# Nanobody against a bacterial reactive intermediate/imine deaminase, mutation by mutation

The target is a bacterial reactive intermediate/imine deaminase, and the binder is a nanobody numbered sequentially along its chain.

Target sequence: MVAGELVFTSGQIGIDPKTSEMVEGGFEAQAEQVLRNLAAVLEAAGSDMSQVLKTTVFLADMDDFNKMNEIYRRHFKEDPPARSTVQVARLPRNARIEIEAVALVRK

Starting nanobody, the first template: QVQLVESGGGLVQAGGSLRLSCAASGSDISEYDTGWYRQAPGKQRELVAAITYNGGIYYADSVKGRFTLSRDNAKNTVYLQMNSLKPEDTAVYYCNVEGNKAYWGQGTQVTVSS

This is the structural model for those sequences.
Amino acid sequence: MVAGELVFTSGQIGIDPKTSEMVEGGFEAQAEQVLRNLAAVLEAAGSDMSQVLKTTVFLADMDDFNKMNEIYRRHFKEDPPARSTVQVARLPRNARIEIEAVALVRK
Amino acid sequence: QVQLVESGGGLVQAGGSLRLSCAASGSDISEYDTGWYRQAPGKQRELVAAITYNGGIYYADSVKGRFTLSRDNAKNTVYLQMNSLKPEDTAVYYCNVEGNKAYWGQGTQVTVSS
Repeated sequence: MVAGELVFTSGQIGIDPKTSEMVEGGFEAQAEQVLRNLAAVLEAAGSDMSQVLKTTVFLADMDDFNKMNEIYRRHFKEDPPARSTVQVARLPRNARIEIEAVALVRK
Repeated sequence: QVQLVESGGGLVQAGGSLRLSCAASGSDISEYDTGWYRQAPGKQRELVAAITYNGGIYYADSVKGRFTLSRDNAKNTVYLQMNSLKPEDTAVYYCNVEGNKAYWGQGTQVTVSS
């Protein structure tokens, strides 16, 4: 199938867009904020979370993987996009999670 | 189309070992998150172990130190070595790949008798 126009997002971290500060509340709060930030960026580009084809998830600590997986699936419910997770030594601003996506533009 | 075939389940006494295999076809599993889930009767499916694209590994606390996940990319297969098995480990074990949609195997039964 030929895909339509594509959107490529930058990596999103758990920064509250109103304050420009990393959210407090540990990994879960950061992961929730990352996914909200991703949704907002996709909407601004004429896409949405249901149009995502592929994600790349960066984790600083593999002990967070199951928490990431549970939160992630609430935002990509029935048929999640392809996912590649990468364990890294450190993320910008000591973030615990970063997500980037490739999506289709809505028609 | 991705197909996943689990094998290696069975009946074992507590303290014993089993090795589960998940052979994949139709996609290269090294490009995606791959893992094992289990579901005991009357319980929700839970993540047991996962391996990431670049080889990061997660284990659930209940199996850490007893189970070992490995991947053989040449055979397109992941393995779960289960040692020091307990009756609580009794469940159907499912292989999962997070490709262009989530793919699941048919499941393989593991039964641990006391």

The structures and all the effects below were computed from modelled interfaces; nothing was measured in the lab.

## D33S + Y58H

Under D33S + Y58H, binding to the target was predicted to be far worse, so the template stayed as it was. In the template, binder D33 (CDR1) formed a salt bridge with target R83, hydrogen-bonded to T85 and packed against F65, S84 and T85. Y58 (CDR2) lay against M62, F65 and N66. The model gave no trustworthy placement for the new side chains. Serine has no charge to pair with R83, which probably hurt, but the pair can't be split.

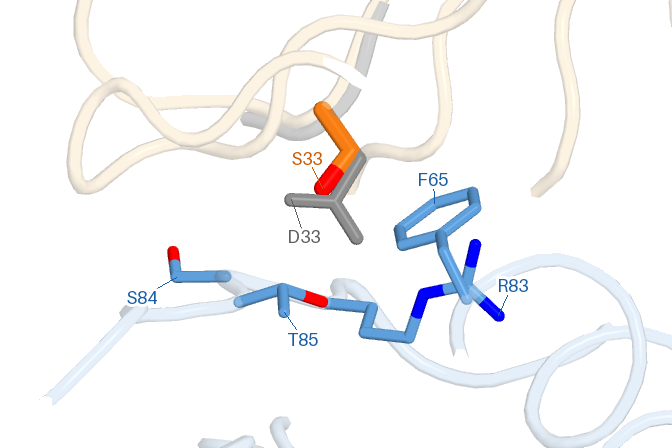
D33S modelled on the template's pose, with the old side chain in gray, the new one in orange and target residues F65, R83, S84 and T85 in blue. Throughout, dashed lines are the polar contacts of just the one model drawn; the text counts only contacts that most of the models share.

## D33N + N54L + Y58F

The D33N + N54L + Y58F variant was a drop: it was predicted to bind the target far worse. D33 and Y58 had the contacts just described, while N54 (CDR2) packed on target V86 and used its side chain to hydrogen-bond to the backbone of Q87. None of the replacements could be placed reliably. Asparagine is close to aspartate in size but uncharged, and leucine can't hydrogen-bond through its side chain, so lost polar contacts are a reasonable inference. The blame stays shared.

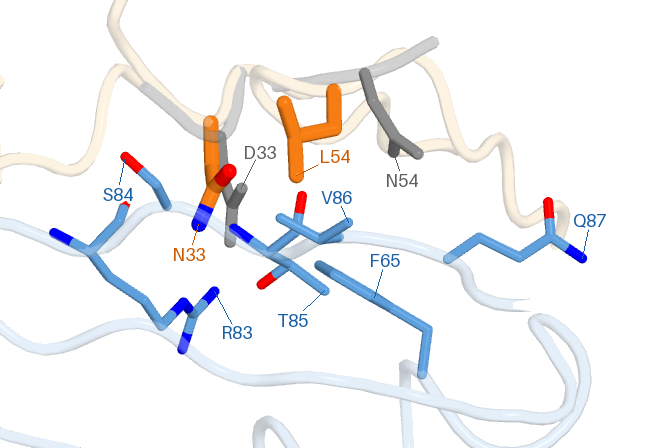
D33N and N54L modelled on the template's pose, near target residues F65, R83, S84, T85, V86 and Q87.

## Y32E + T52Q + Y53L

Variant Y32E + T52Q + Y53L was annotated as affinity-lowering, by a large predicted margin, and was not carried forward. In the template, Y32 (CDR1) packed on target A82, T52 (CDR2) on M62, F65 and T85, and Y53 (CDR2) on S84. Y53 also paired with T85, backbone to backbone. The modelled complex was too uncertain to show what replaced these contacts. One plausible cost was placing a charged glutamate where an aromatic ring had met an alanine.

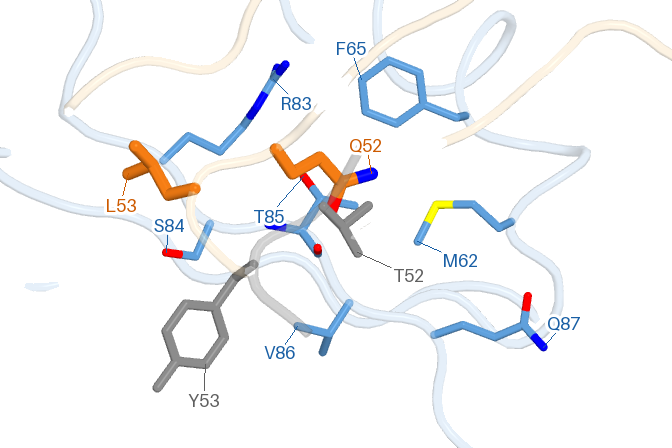
T52Q and Y53L, near target residues M62, F65, R83, S84, T85, V86 and Q87.

## N54Y + I57V

This candidate was the template carrying N54Y + I57V, which was predicted to underperform it in binding the target by a wide margin. The template was kept. N54 had packed on target V86 and hydrogen-bonded to the backbone of Q87; I57 (CDR2) only grazed M62. No dependable contacts came out for either new residue. Tyrosine is much bulkier than asparagine, so it may not have fitted at 54, though I57V changed at the same time.

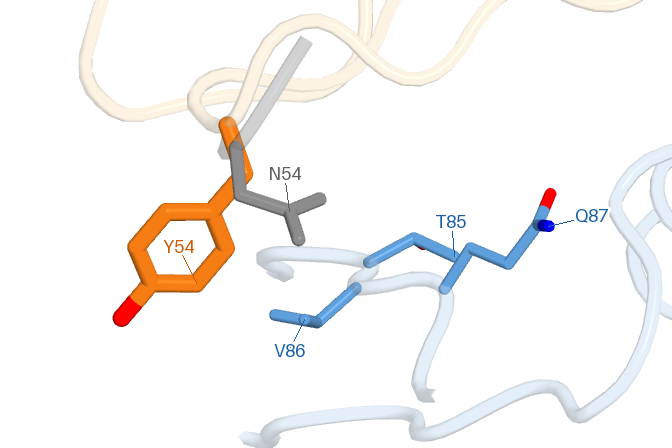
N54Y, near target residues T85, V86 and Q87.

## Y32F + I57D + Y58S

Benchmarked against the template, the Y32F + I57D + Y58S variant was predicted to rank far lower for binding, and it was set aside. The template had Y32 on target A82, I57 at the edge of M62, and Y58 across M62, F65 and N66. The new arrangement could not be trusted. Serine is too small to replace tyrosine's broad packing, and aspartate puts a charge beside a greasy methionine. Either could have contributed; the test doesn't say how much.

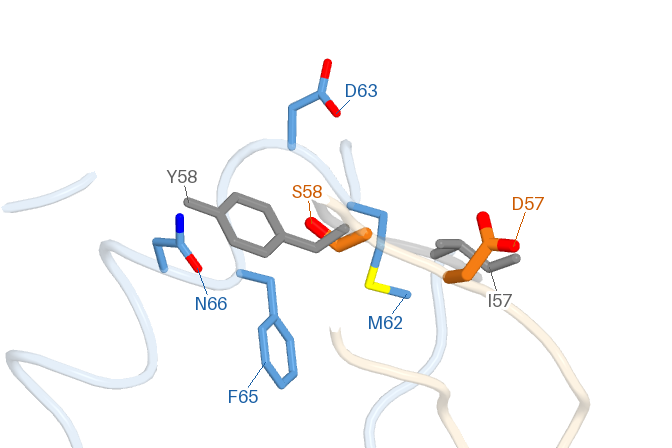
I57D and Y58S, near target residues M62, D63, F65 and N66.

## Y53H + Y58D

The likely effect of Y53H + Y58D was that binding would get much weaker, so the template did not change. Y53 had packed on target S84 and made its backbone pairing with T85, while Y58 covered M62, F65 and N66. Neither replacement had a reliable modelled position. A small, charged aspartate is a poor stand-in for an aromatic ring against M62 and F65, which may explain part of the loss. Y53H was never separated from it.

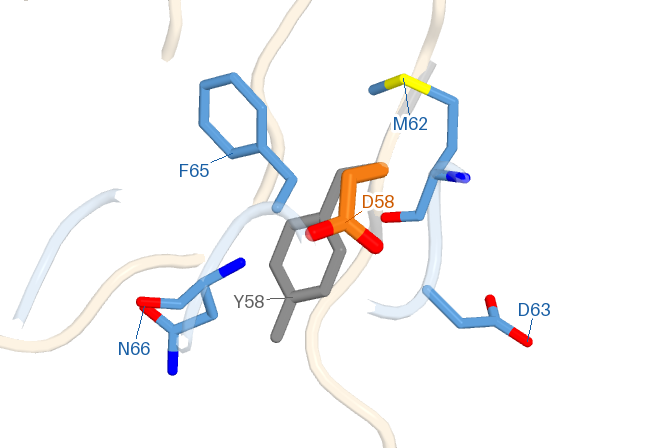
Y58D modelled on the template's pose, near target residues M62, D63, F65 and N66.

## I57F

Under I57F, binding to the target was predicted to be worse, a plain loss rather than a large one. The template stayed put. This mutation was made alone, so the effect belongs to position 57. I57 had only a marginal contact with target M62, and the model did not settle on a clear position for phenylalanine. The larger, flat ring was probably harder to accommodate than isoleucine.

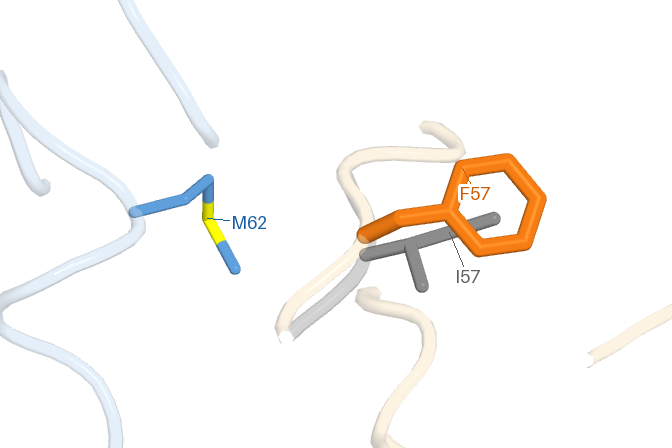
I57F, near target residue M62.

## E31D + G99E + N100K

The E31D + G99E + N100K variant was a keeper: it was predicted to bind the target better, and it became the new template. At 31 (CDR1), the backbone hydrogen bond to target S84 survived the change. In CDR3, G99 had paired backbone to backbone with A82; E99 lost that and sat only close to P81 and A82. K100 stayed lightly in touch with P80 and A82 and also reached P81. These contacts don't explain the gain, and the three mutations share the credit.

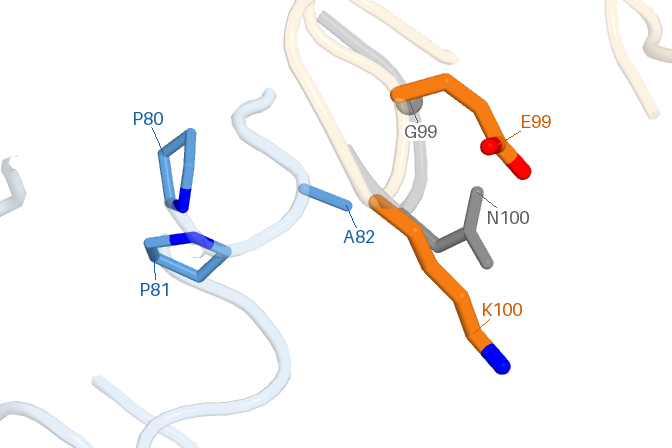
G99E and N100K, near target residues P80, P81 and A82.

## D28T

Variant D28T was annotated as affinity-enhancing, again as a prediction, and was carried forward into the template. Position 28 is in CDR1, but neither the original aspartate nor the new threonine held a steady contact with the target. The mutation was made alone, so the predicted gain is its own. The contacts offer no reason for it.

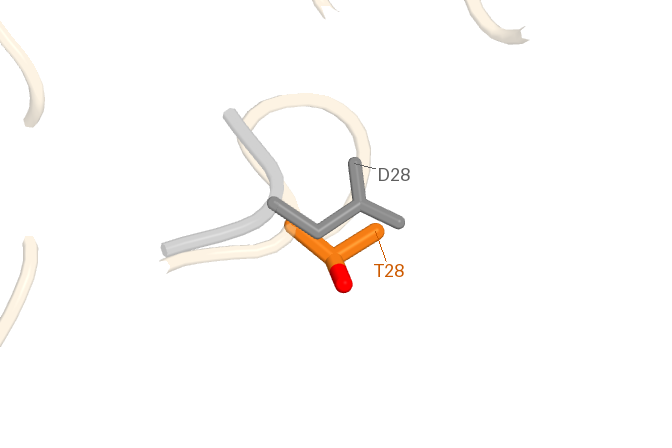
D28T, with no target residue close enough to be drawn.

## T52D

This candidate was the updated template carrying T52D, which was predicted to underperform it in binding the target by a wide margin. The mutation was rejected. T52 had packed against target M62, F65 and T85, and no believable pose showed D52 doing the same. With nothing else changed, the loss traces to this position. The likely reason is that a negative charge is a poor match for the largely hydrophobic surface of M62 and F65.

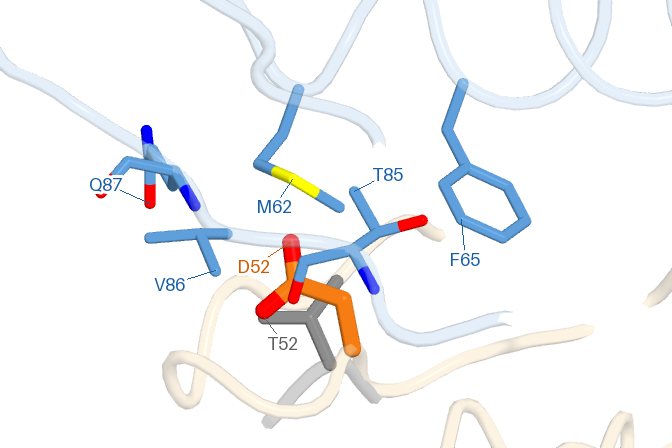
T52D modelled on the template's pose, near target residues M62, F65, T85, V86 and Q87.

## I57L

Benchmarked against the template, the I57L variant was predicted to rank equally for binding. With no gain to keep, the template stayed the same. I57 had brushed target M62, and L57 did likewise. Leucine and isoleucine are both aliphatic and the same size, so a neutral swap is easy to accept here.

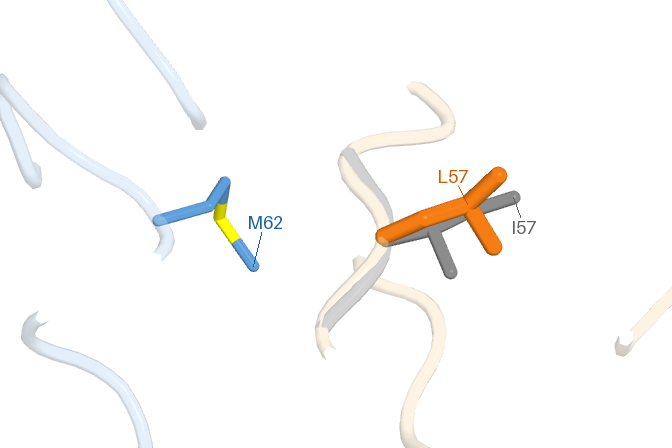
I57L, near target residue M62.

## D33E + T52V + Y58R

The likely effect of D33E + T52V + Y58R was that binding would get much weaker, and the template was retained. D33 still had its salt bridge to target R83 and its bonds to T85, T52 packed on M62, F65 and T85, and Y58 lay on F65 and N66. The replacements had no dependable pose. Glutamate keeps the negative charge but is longer, so charge alone may not be enough at 33. The other two mutations keep that tentative.

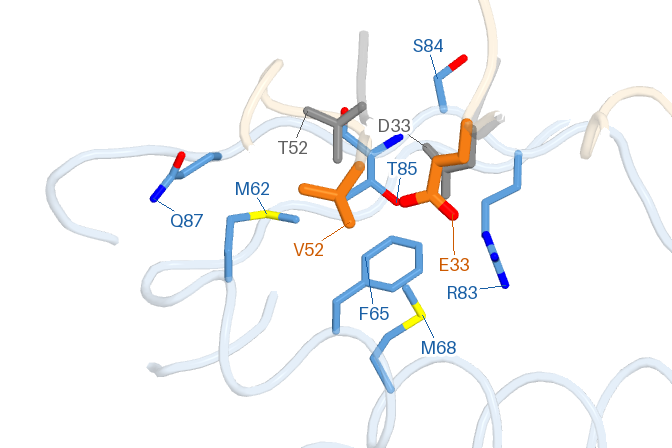
D33E and T52V modelled on the template's pose, near target residues M62, F65, M68, R83, S84, T85 and Q87.

## Y58S + E99I

Under Y58S + E99I, binding to the target was predicted to be far worse, so neither mutation was kept. Y58 had packed on target F65 and N66, while E99 only skimmed P80, P81 and A82. The new contacts could not be read with confidence. Losing the large tyrosine surface is the more obvious suspect, but E99I came along with it and can't be cleared.

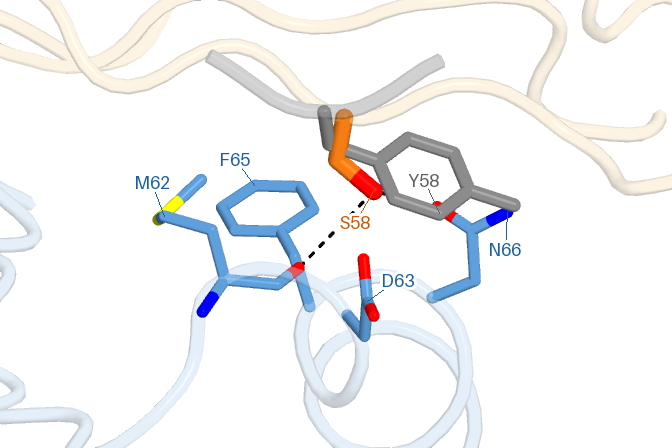
Y58S, near target residues M62, D63, F65 and N66.

## Y32E + K100R

The Y32E + K100R variant was a drop: it was predicted to bind the target far worse. Y32 had packed on target A82; E32 made only light contact with A82, R83 and S84. K100 had packed on L53 and hydrogen-bonded to the backbone of D79, whereas R100 showed a backbone pairing with P80 instead. D33 also lost its packing on R83. Replacing an aromatic ring with a charged chain probably weakened the contact at A82, but the arginine may share the blame. The template was unchanged.

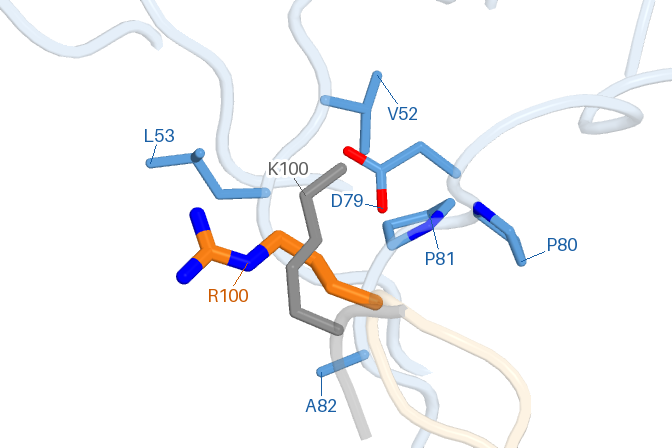
K100R, near target residues V52, L53, D79, P80, P81 and A82.

## I57Y

Variant I57Y was annotated as affinity-lowering, a plain predicted loss, and was not adopted. Y57 still only brushed target M62, as isoleucine had, and nearby Y53 even gained packing on S84. The listed contacts therefore don't account for the drop. Tyrosine's extra bulk is a possible cause, in line with the other aromatic tried here.

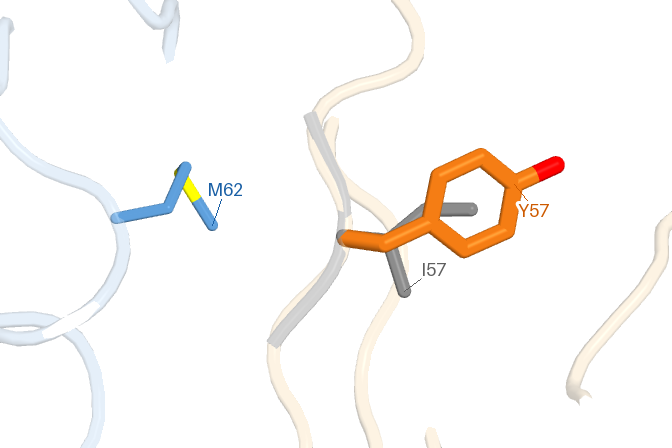
I57Y, near target residue M62.

## E98S + K101P

This candidate was the template carrying E98S + K101P, which was predicted to outperform it in binding the target, and it became the new template. In CDR3, E98 had a salt bridge to target R73 and packed on R83; S98 kept only the backbone pairing with R83. P101 gave up K101's backbone pairing with P80. Meanwhile, unchanged K100 gained a salt bridge with D79 and packing on A82. That new charge pairing may have outweighed the losses, though the two mutations can't be credited separately.

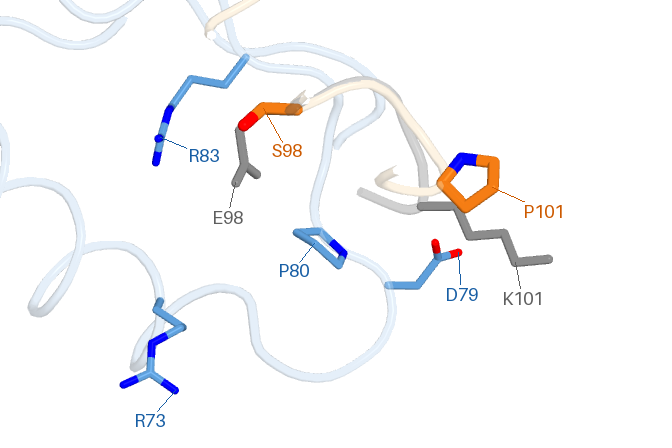
E98S and K101P, near target residues R73, D79, P80 and R83.

## D33S

Benchmarked against the template, the D33S variant was predicted to rank far lower for binding, and the template stood. This time the mutation was alone. D33 had joined target R83 by a salt bridge, bonded to T85 and packed on F65, R83, S84 and T85; S33 had no trustworthy pose. Serine is shorter and uncharged, so it can't replace that salt bridge, which is the likeliest reason for the loss.

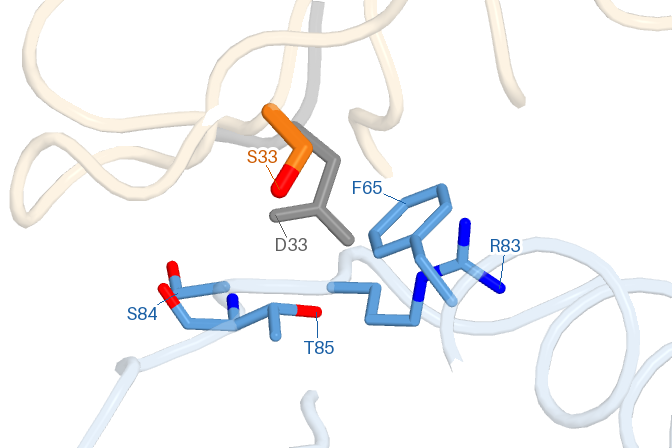
D33S modelled on the template's pose, near target residues F65, R83, S84 and T85.

## The overall best

The best design was the template after E98S + K101P, which also carries E31D, G99E, N100K and D28T. It was predicted to bind far better than the starting nanobody, with moderate confidence in its modelled interface.

Final sequence: QVQLVESGGGLVQAGGSLRLSCAASGSTISDYDTGWYRQAPGKQRELVAAITYNGGIYYADSVKGRFTLSRDNAKNTVYLQMNSLKPEDTAVYYCNVSEKPAYWGQGTQVTVSS

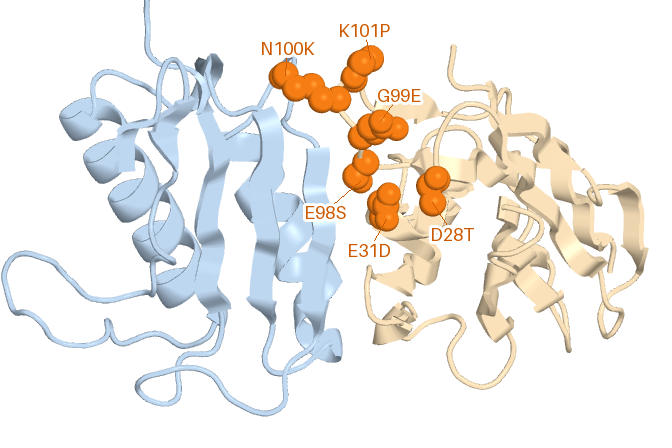
The whole final complex, with the target in pale blue, the binder in pale orange and the side chains that differ from the start as orange spheres.

## What this target wants from a binder

The predictions favor an aspartate at binder position 33, facing target R83 and T85. Serine alone was costly there, and asparagine and glutamate both appeared in candidates that did far worse, though with other mutations alongside.

Around target M62 and F65, they favor keeping T52 and Y58. Aspartate at 52 failed by itself. Every replacement at 58 came in a poor combination, so the case for tyrosine is consistent but not isolated. At 57, a modest aliphatic side chain suits the site: leucine matched isoleucine, while phenylalanine and tyrosine cost binding.

N54, with its side-chain bond to the backbone of Q87, and Y32, against A82, also look worth keeping. Their replacements all came in losing groups, so that advice is weaker.

In CDR3, a lysine at 100 is favored for reaching acidic D79, with the caveat that it arrived with other mutations. The salt bridge from E98 to R73 looks dispensable when K101P is also present. D28T is a reminder that a predicted gain can come from a residue that doesn't touch the target at all.

Above all, avoid removing the charge at 33 or placing one against the greasy M62 and F65 patch.